The target was an HPr family phosphocarrier protein from Neobacillus: MMQQTVELNNMDVLGLKPITQLVQEASRFHSEISLTHKGRKVNLKSLLGVTTLMLGNKQKVTIETSGQDEKEALEHLLKKLESFS

The starting binder was a nanobody (VHH): QVQLVETGGGLVQPGGSLRLSCTASGFTSGLYISNWVRQAPGKGLEWLSGILSIDDRTSYADSVKGRFTISRDNAKNTLYLQMNSLQPDDTAVYFCARLDIYLDGGIFTAMIYWGQGTQVTVSS

In silico complex, binder last:
Amino acid sequence: MMQQTVELNNMDVLGLKPITQLVQEASRFHSEISLTHKGRKVNLKSLLGVTTLMLGNKQKVTIETSGQDEKEALEHLLKKLESFS
Amino acid sequence: QVQLVETGGGLVQPGGSLRLSCTASGFTSGLYISNWVRQAPGKGLEWLSGILSIDDRTSYADSVKGRFTISRDNAKNTLYLQMNSLQPDDTAVYFCARLDIYLDGGIFTAMIYWGQGTQVTVSS
Repeated sequence: MMQQTVELNNMDVLGLKPITQLVQEASRFHSEISLTHKGRKVNLKSLLGVTTLMLGNKQKVTIETSGQDEKEALEHLLKKLESFS
Repeated sequence: QVQLVETGGGLVQPGGSLRLSCTASGFTSGLYISNWVRQAPGKGLEWLSGILSIDDRTSYADSVKGRFTISRDNAKNTLYLQMNSLQPDDTAVYFCARLDIYLDGGIFTAMIYWGQGTQVTVSS
């Protein structure tokens, strides 16, 4: 299991487009992938789950990956989270 | 068809209070997030608060936490924003926005709907 905490920046105001893309990218990996905000953990492969976090700019989130491709998954998803604009 | 209408904006002095309302009509989804967003003159959109339809869980931007309260009345399909301790920096157009989540053919889909906005001006 690998994890990293990052701060969200350059999200649009409701974040729907970046979050939809992130969910799609997460779904390409075999690992279990979760996103945590203020103690609430959701499946990053679930658009419903991620939207219930009500994420916005300057909020900190923790991404966790666990499985065969956990390193590749974490690295890829961190780039997506950091490149929101 | 679907519509969000904000009311309750106006001119208020620093330190004052104001309650905004947003009435929804024509929506059929039971799974959605209702949000308040503002845009100050010459600035981008700033998310303020959201409330989740299924359990009324709320979230607030740090800039308004403790001063603003989001709530809703399901019987009236109305979203509220109670704004207290208003400062000149709170001057903006305030929008309600709704993120509706649908399950269509086993796939979750989301749609964003916006109201027209209501002006809030905080000035001496």

The site comprised target residues Leu16, Ile19, Leu47, Leu48, Thr51 and Thr52 in helices, Arg40 in a strand, and Val13, Leu14, Gly15, Lys38 and Met54 in loops. The nanobody met it with all three complementarity-determining regions (CDRs) and part of its framework. Numbering is sequential along each chain and follows no antibody scheme. All structures and binding outcomes described here were predicted by computation, and none was measured experimentally.

In round 1, L103E and F108Y gave a better predicted binder than the starting design, and the pair was carried forward as the current lead. Both edits lay in CDR3. Binder Phe108 had rested against target Leu48, whereas Tyr108 reached Leu47 as well. Position 103 made no stable target contact with either side chain. Elsewhere, binder Ile101 gained a contact with target Leu47, and binder Ser59 lost one with target Met54. Fuller coverage of Leu47 plausibly explained the gain, although the edits were not tested separately.

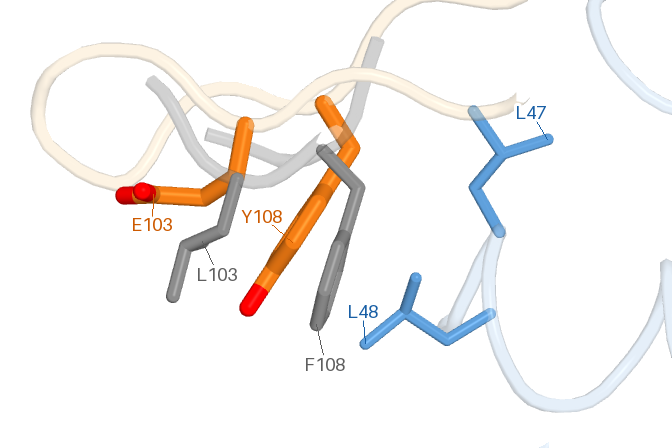
F108Y and L103E are shown with target Leu47 and Leu48, with old side chains in gray, new ones in orange and target residues in blue. Dashes in these pictures mark polar contacts in a single prediction; the text counts only contacts that most of the models share.

Round 2 combined L31K and I33L in CDR1 and produced a far poorer predicted binder than the current lead. Binder Leu31 had covered target Leu48, and binder Ile33 had lain against target Thr51 and Met54. The variant could not be placed reliably, so its contacts were unknown. A charged lysine would suit a leucine surface poorly, and moving the branch point at position 33 may have disturbed the fit.

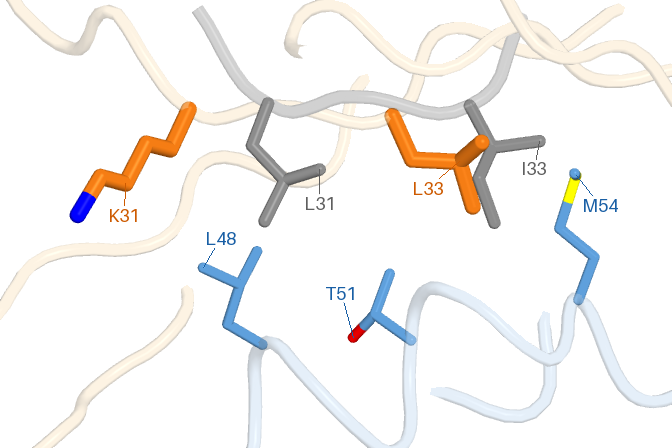
I33L and L31K are shown with target Leu48, Thr51 and Met54.

I54L in CDR2 and I112F in CDR3, tested in round 3, made a much poorer predicted binder. Binder Ile54 had only grazed target Thr52, while binder Ile112 had packed against target Leu14 and Leu16. No dependable model of the new complex emerged. A rigid ring may have been too large beside those leucines, but an effect of I54L could not be excluded.

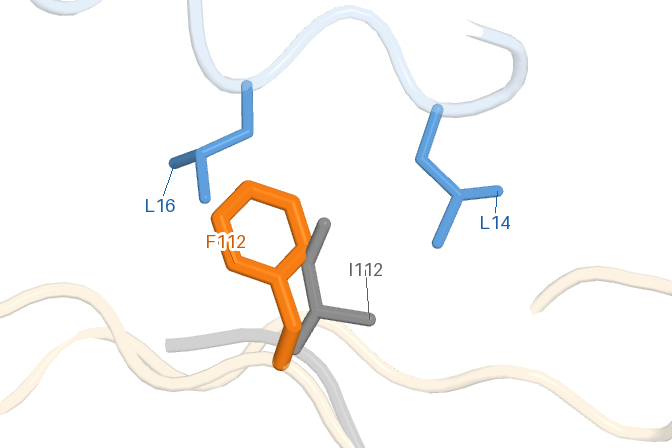
I112F is shown with target Leu14 and Leu16, with the variant superimposed on the earlier design's pose.

Round 4 introduced L99P and I112Y into CDR3, and the result was a far poorer predicted binder. Both original side chains had contacted target Leu16, and binder Ile112 had also met target Leu14. The variant's position on the target was uncertain. Proline restricts the backbone and could have reshaped the loop, while tyrosine again put aromatic bulk at position 112.

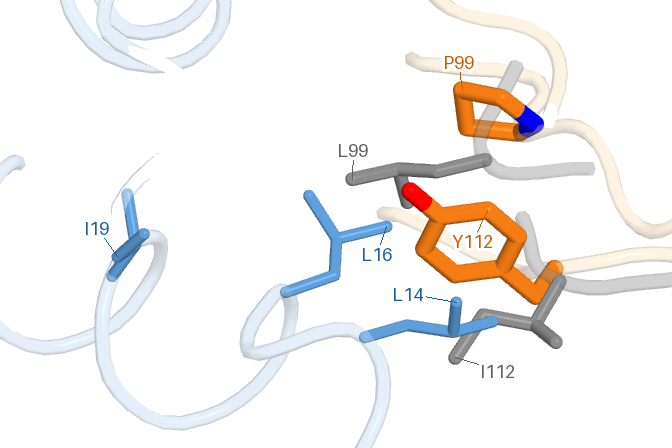
I112Y and L99P are shown with target Leu14, Leu16 and Ile19.

With L31Y in CDR1 and Y108N in CDR3, round 5 yielded a much poorer predicted binder. In the current lead, binder Leu31 and Tyr108 converged on target Leu48, with the tyrosine also covering target Leu47. No reliable arrangement was found for the variant. A short, polar asparagine probably could not replace the ring's packing surface, and a new ring at position 31 may have fitted badly.

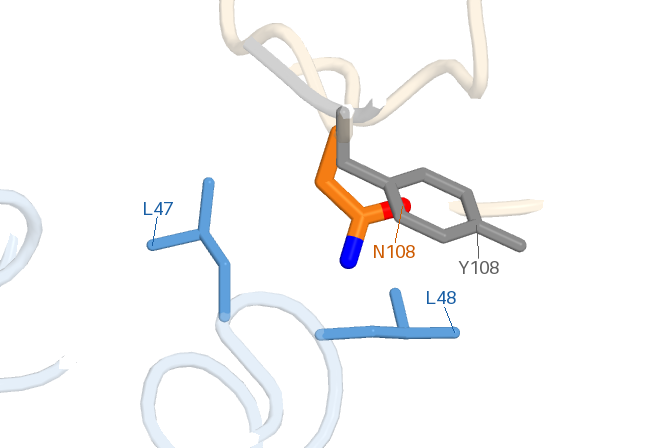
Y108N is shown with target Leu47 and Leu48.

In round 6, the CDR3 edits I101T and T109S gave a far poorer predicted binder. Binder Ile101 had spanned target Leu47, Leu48 and Thr51, whereas binder Thr109 had only brushed Leu47. The new contacts could not be assigned with confidence. A smaller, more polar residue at position 101 seemed the likelier cause, since it would bury less of the hydrophobic surface.

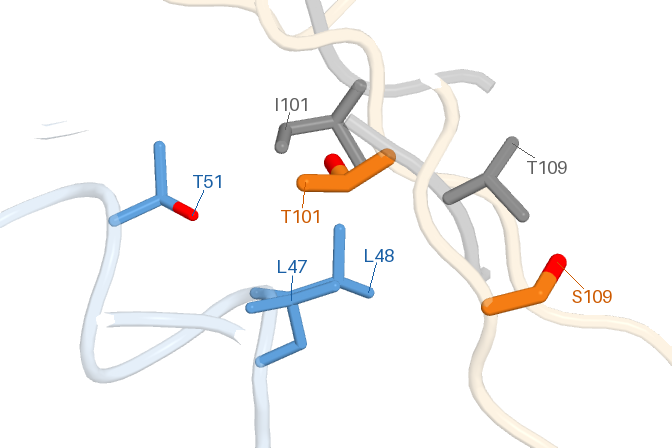
I101T and T109S are shown with target Leu47, Leu48 and Thr51.

Round 7 paired R57Q in CDR2 with A97F in CDR3, and this variant was a much poorer predicted binder. Binder Arg57 had lain against target Arg40, despite their like charges, and had hydrogen-bonded to the backbone of target Thr52. Binder Ala97 had sat just within reach of target Leu14. Without a trustworthy model of the variant, lost packing from the shorter glutamine and crowding by phenylalanine both remained possible.

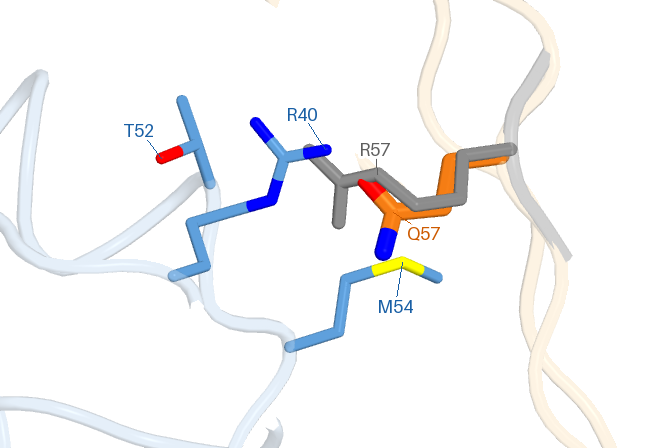
R57Q is shown with target Arg40, Thr52 and Met54, with the variant overlaid on the earlier design's pose.

R57D and I101Q followed in round 8 and made a far poorer predicted binder. Aspartate could in principle pair with target Arg40, but no convincing complex was obtained to support this. It lacks the reach of binder Arg57, and glutamine put a polar amide where binder Ile101 had met target Leu47, Leu48 and Thr51. Either change might have outweighed any relief of charge repulsion.

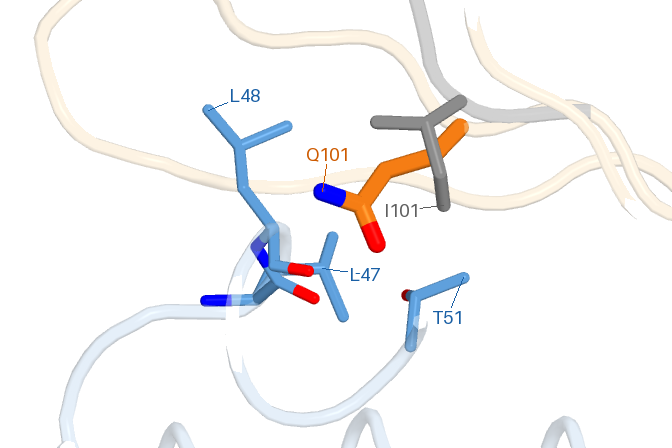
I101Q is shown with target Leu47, Leu48 and Thr51, with the variant placed in the earlier design's pose.

Round 9 tested L52G and R57G in CDR2, giving a much poorer predicted binder. Binder Leu52 had covered target Thr52 and Met54, next to the contacts of binder Arg57 with target Arg40 and Thr52. The variant had no well-defined placement. The glycines removed both side chains and may also have made the loop too flexible.

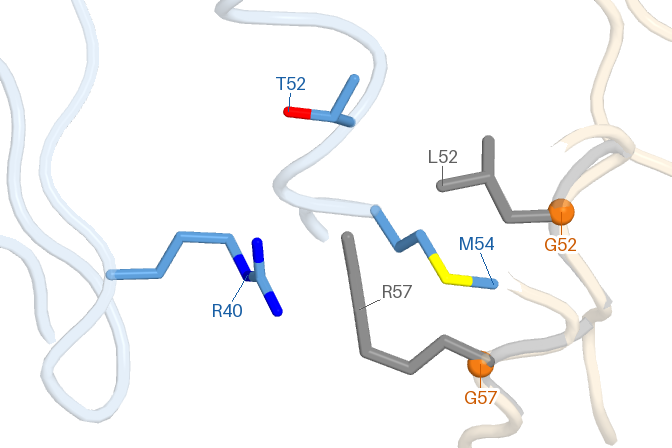
R57G and L52G are shown with target Arg40, Thr52 and Met54, with the variant superimposed on the earlier design's pose.

In round 10, I33L in CDR1 and G50Q in CDR2 produced a far poorer predicted binder. Binder Ile33 had engaged target Thr51 and Met54, and binder Gly50 had lightly touched the same methionine. The new interface could not be modelled reliably. Glutamine may have needed space that was unavailable, although I33L, shared with round 2, could also have been responsible.

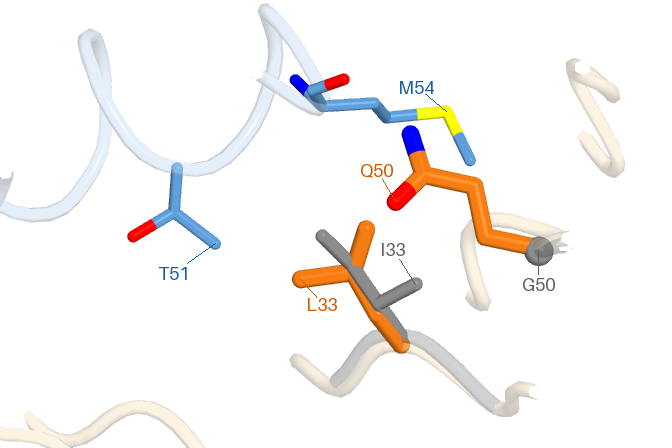
G50Q and I33L are shown with target Thr51 and Met54, with the variant overlaid on the earlier design's pose.

Round 11 combined I101Q with A110I in CDR3, and the outcome was a much poorer predicted binder. Binder Ala110 had made only marginal contact with target Leu16, Thr20 and Leu47 in the current lead. The variant's pose remained unresolved. Isoleucine may have overfilled that space, or simply failed to compensate for a polar residue replacing binder Ile101 against target Leu47, Leu48 and Thr51.

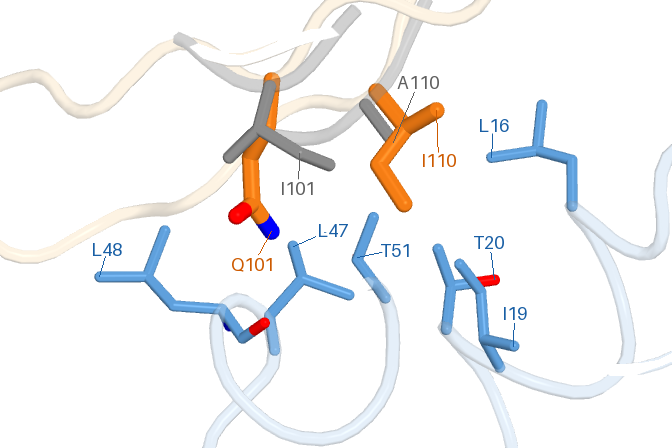
I101Q and A110I are shown with target Leu16, Ile19, Thr20, Leu47, Leu48 and Thr51, with the variant placed in the earlier design's pose.

L31I and I101L, in round 12, gave a better predicted binder and joined the round 1 edits in the current lead. Binder Ile31 kept the contact with target Leu48, and binder Leu101 kept those with target Leu47, Leu48 and Thr51. Binder Ser59 also regained target Met54. Because the edited residues had unchanged partners, the contacts explained little. Both swaps preserved size and hydrophobicity, so altered branching may have improved the fit.

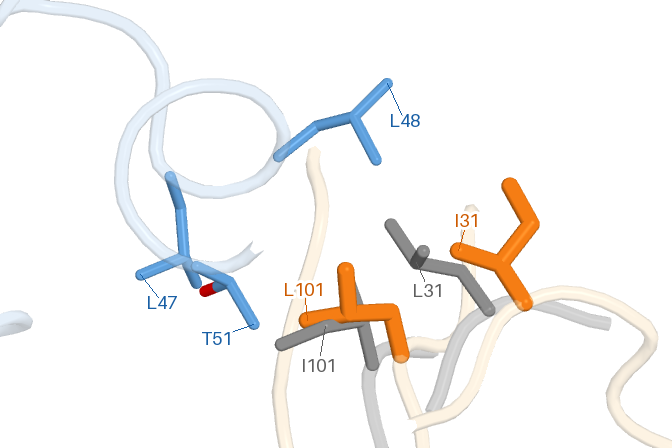
I101L and L31I are shown with target Leu47, Leu48 and Thr51.

Round 13 placed G50V and L52N in CDR2, making a far poorer predicted binder than the current lead. Binder Gly50 had skimmed target Met54, and binder Leu52 had rested on target Thr52. No credible bound arrangement was obtained. As in round 10, a side chain at position 50 may have caused crowding, and as in round 9, nonpolar surface was removed from position 52.

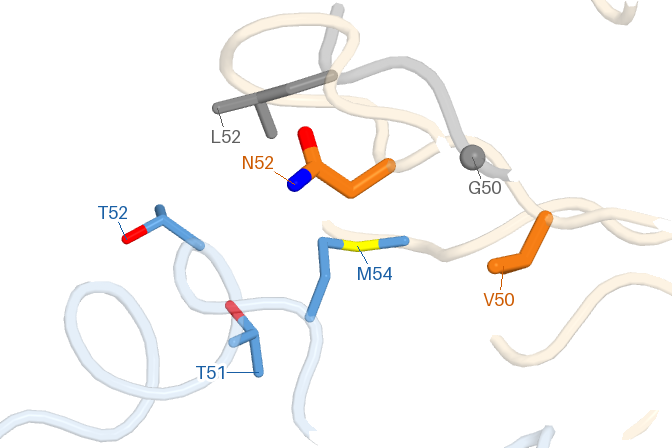
L52N and G50V are shown with target Thr51, Thr52 and Met54.

In round 14, L101Y and Y108V in CDR3 yielded a much poorer predicted binder. Binder Tyr101 retained the leucine's contacts with target Leu47, Leu48 and Thr51 and added a hydrogen bond to Thr51. Binder Val108 still met target Leu48 but no longer reached Leu47. The close approach of two positive residues, binder Lys65 and target Lys38, also disappeared. Reduced coverage of Leu47, or strain from a ring at position 101, apparently outweighed both the new hydrogen bond and the separation of like charges.

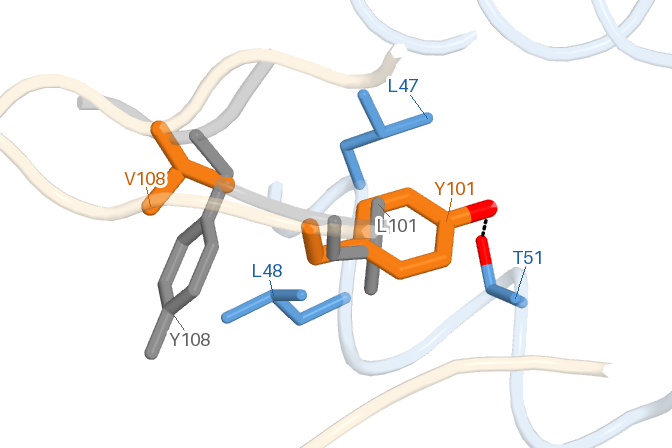
L101Y and Y108V are shown with target Leu47, Leu48 and Thr51.

Round 15 tested R57W and A97M, which gave a comparable predicted binder and were not kept. Like the arginine, binder Trp57 packed against target Arg40 and Met54. It removed the like-charge pairing but lost the hydrogen bond to the backbone of target Thr52, effects that may have cancelled. Binder Met97, like alanine, scarcely touched target Leu14. Nearby, binder Trp47 gained target Val13 and Leu14, and binder Val37 shifted from Val13 to Leu14, while binder Asn35 and Leu45 lost their contacts with that loop.

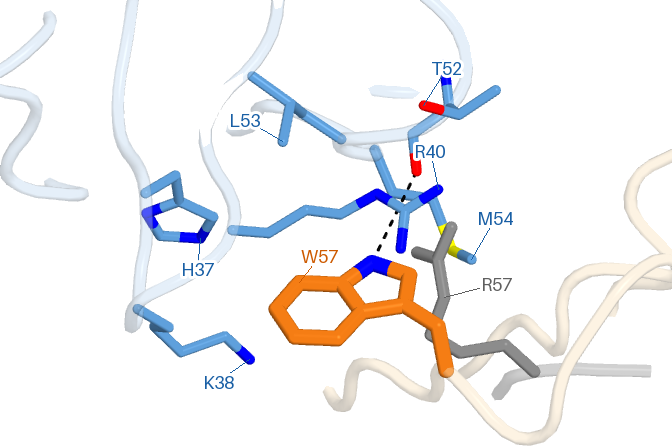
R57W is shown with target His37, Lys38, Arg40, Thr52, Leu53 and Met54.

I107T and I112T in CDR3, introduced in round 16, made a better predicted binder, which became the current lead. Position 107 had no persistent target contact before or after. Binder Thr112 preserved the isoleucine's packing against target Leu14 and Leu16, and binder Ala97 now settled against Leu14. The smaller, similarly branched threonine may have let the surfaces approach more closely, although its contribution was not separated from that of I107T.

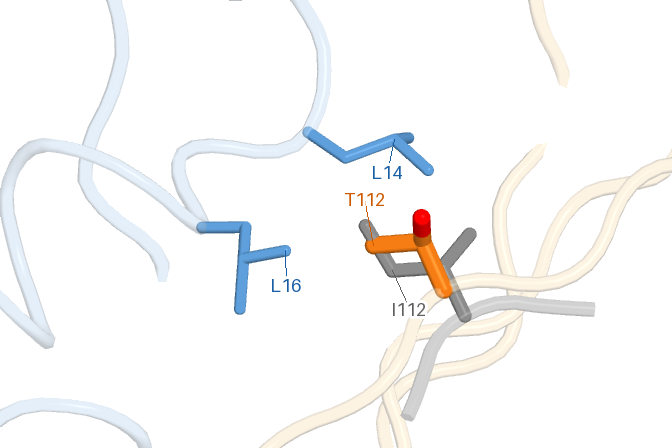
I112T is shown with target Leu14 and Leu16.

The round 16 design was the best overall, carrying L31I, I101L, L103E, I107T, F108Y and I112T. It was a far better predicted binder than the starting design, and its interface was modelled with moderate confidence. Its sequence was: QVQLVETGGGLVQPGGSLRLSCTASGFTSGIYISNWVRQAPGKGLEWLSGILSIDDRTSYADSVKGRFTISRDNAKNTLYLQMNSLQPDDTAVYFCARLDLYEDGGTYTAMTYWGQGTQVTVSS

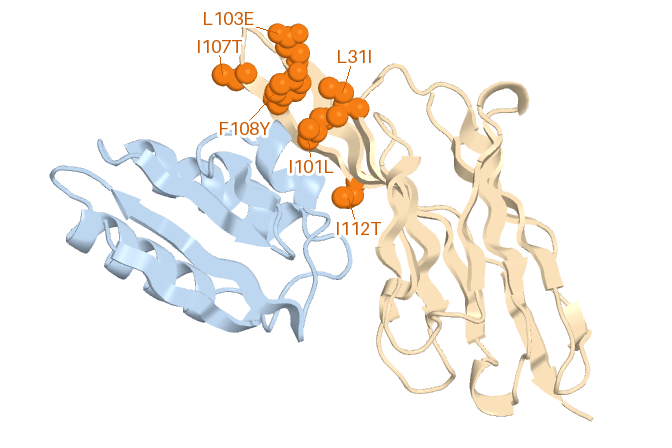
The final complex is shown with the target in pale blue, the binder in pale orange and side chains that differ from the start as orange spheres.

Taken together, the predictions favored closely fitted, largely nonpolar packing on three parts of the target, although paired edits left each positional preference an inference. Target Leu47, Leu48 and Thr51 were best covered by branched aliphatic residues at binder positions 31 and 101 and a tyrosine at 108. Target Val13, Leu14, Leu16 and Ile19 were served by binder Leu99, a small Ala97 and a compact residue at 112, supported by Asn35 and framework Val37, Leu45 and Trp114. Around target Arg40, Thr52 and Met54, the predictions favored keeping binder Ile33, Gly50 and Leu52, with a large side chain such as arginine or tryptophan at 57.

The binder changes to avoid were those that accompanied much poorer predicted binding: lysine at 31, polar residues at 52 or 101, aromatic rings at 31, 97, 101 or 112, smaller side chains at 52, 57 or 108, leucine at 33, proline at 99, and added bulk at 50 or 110.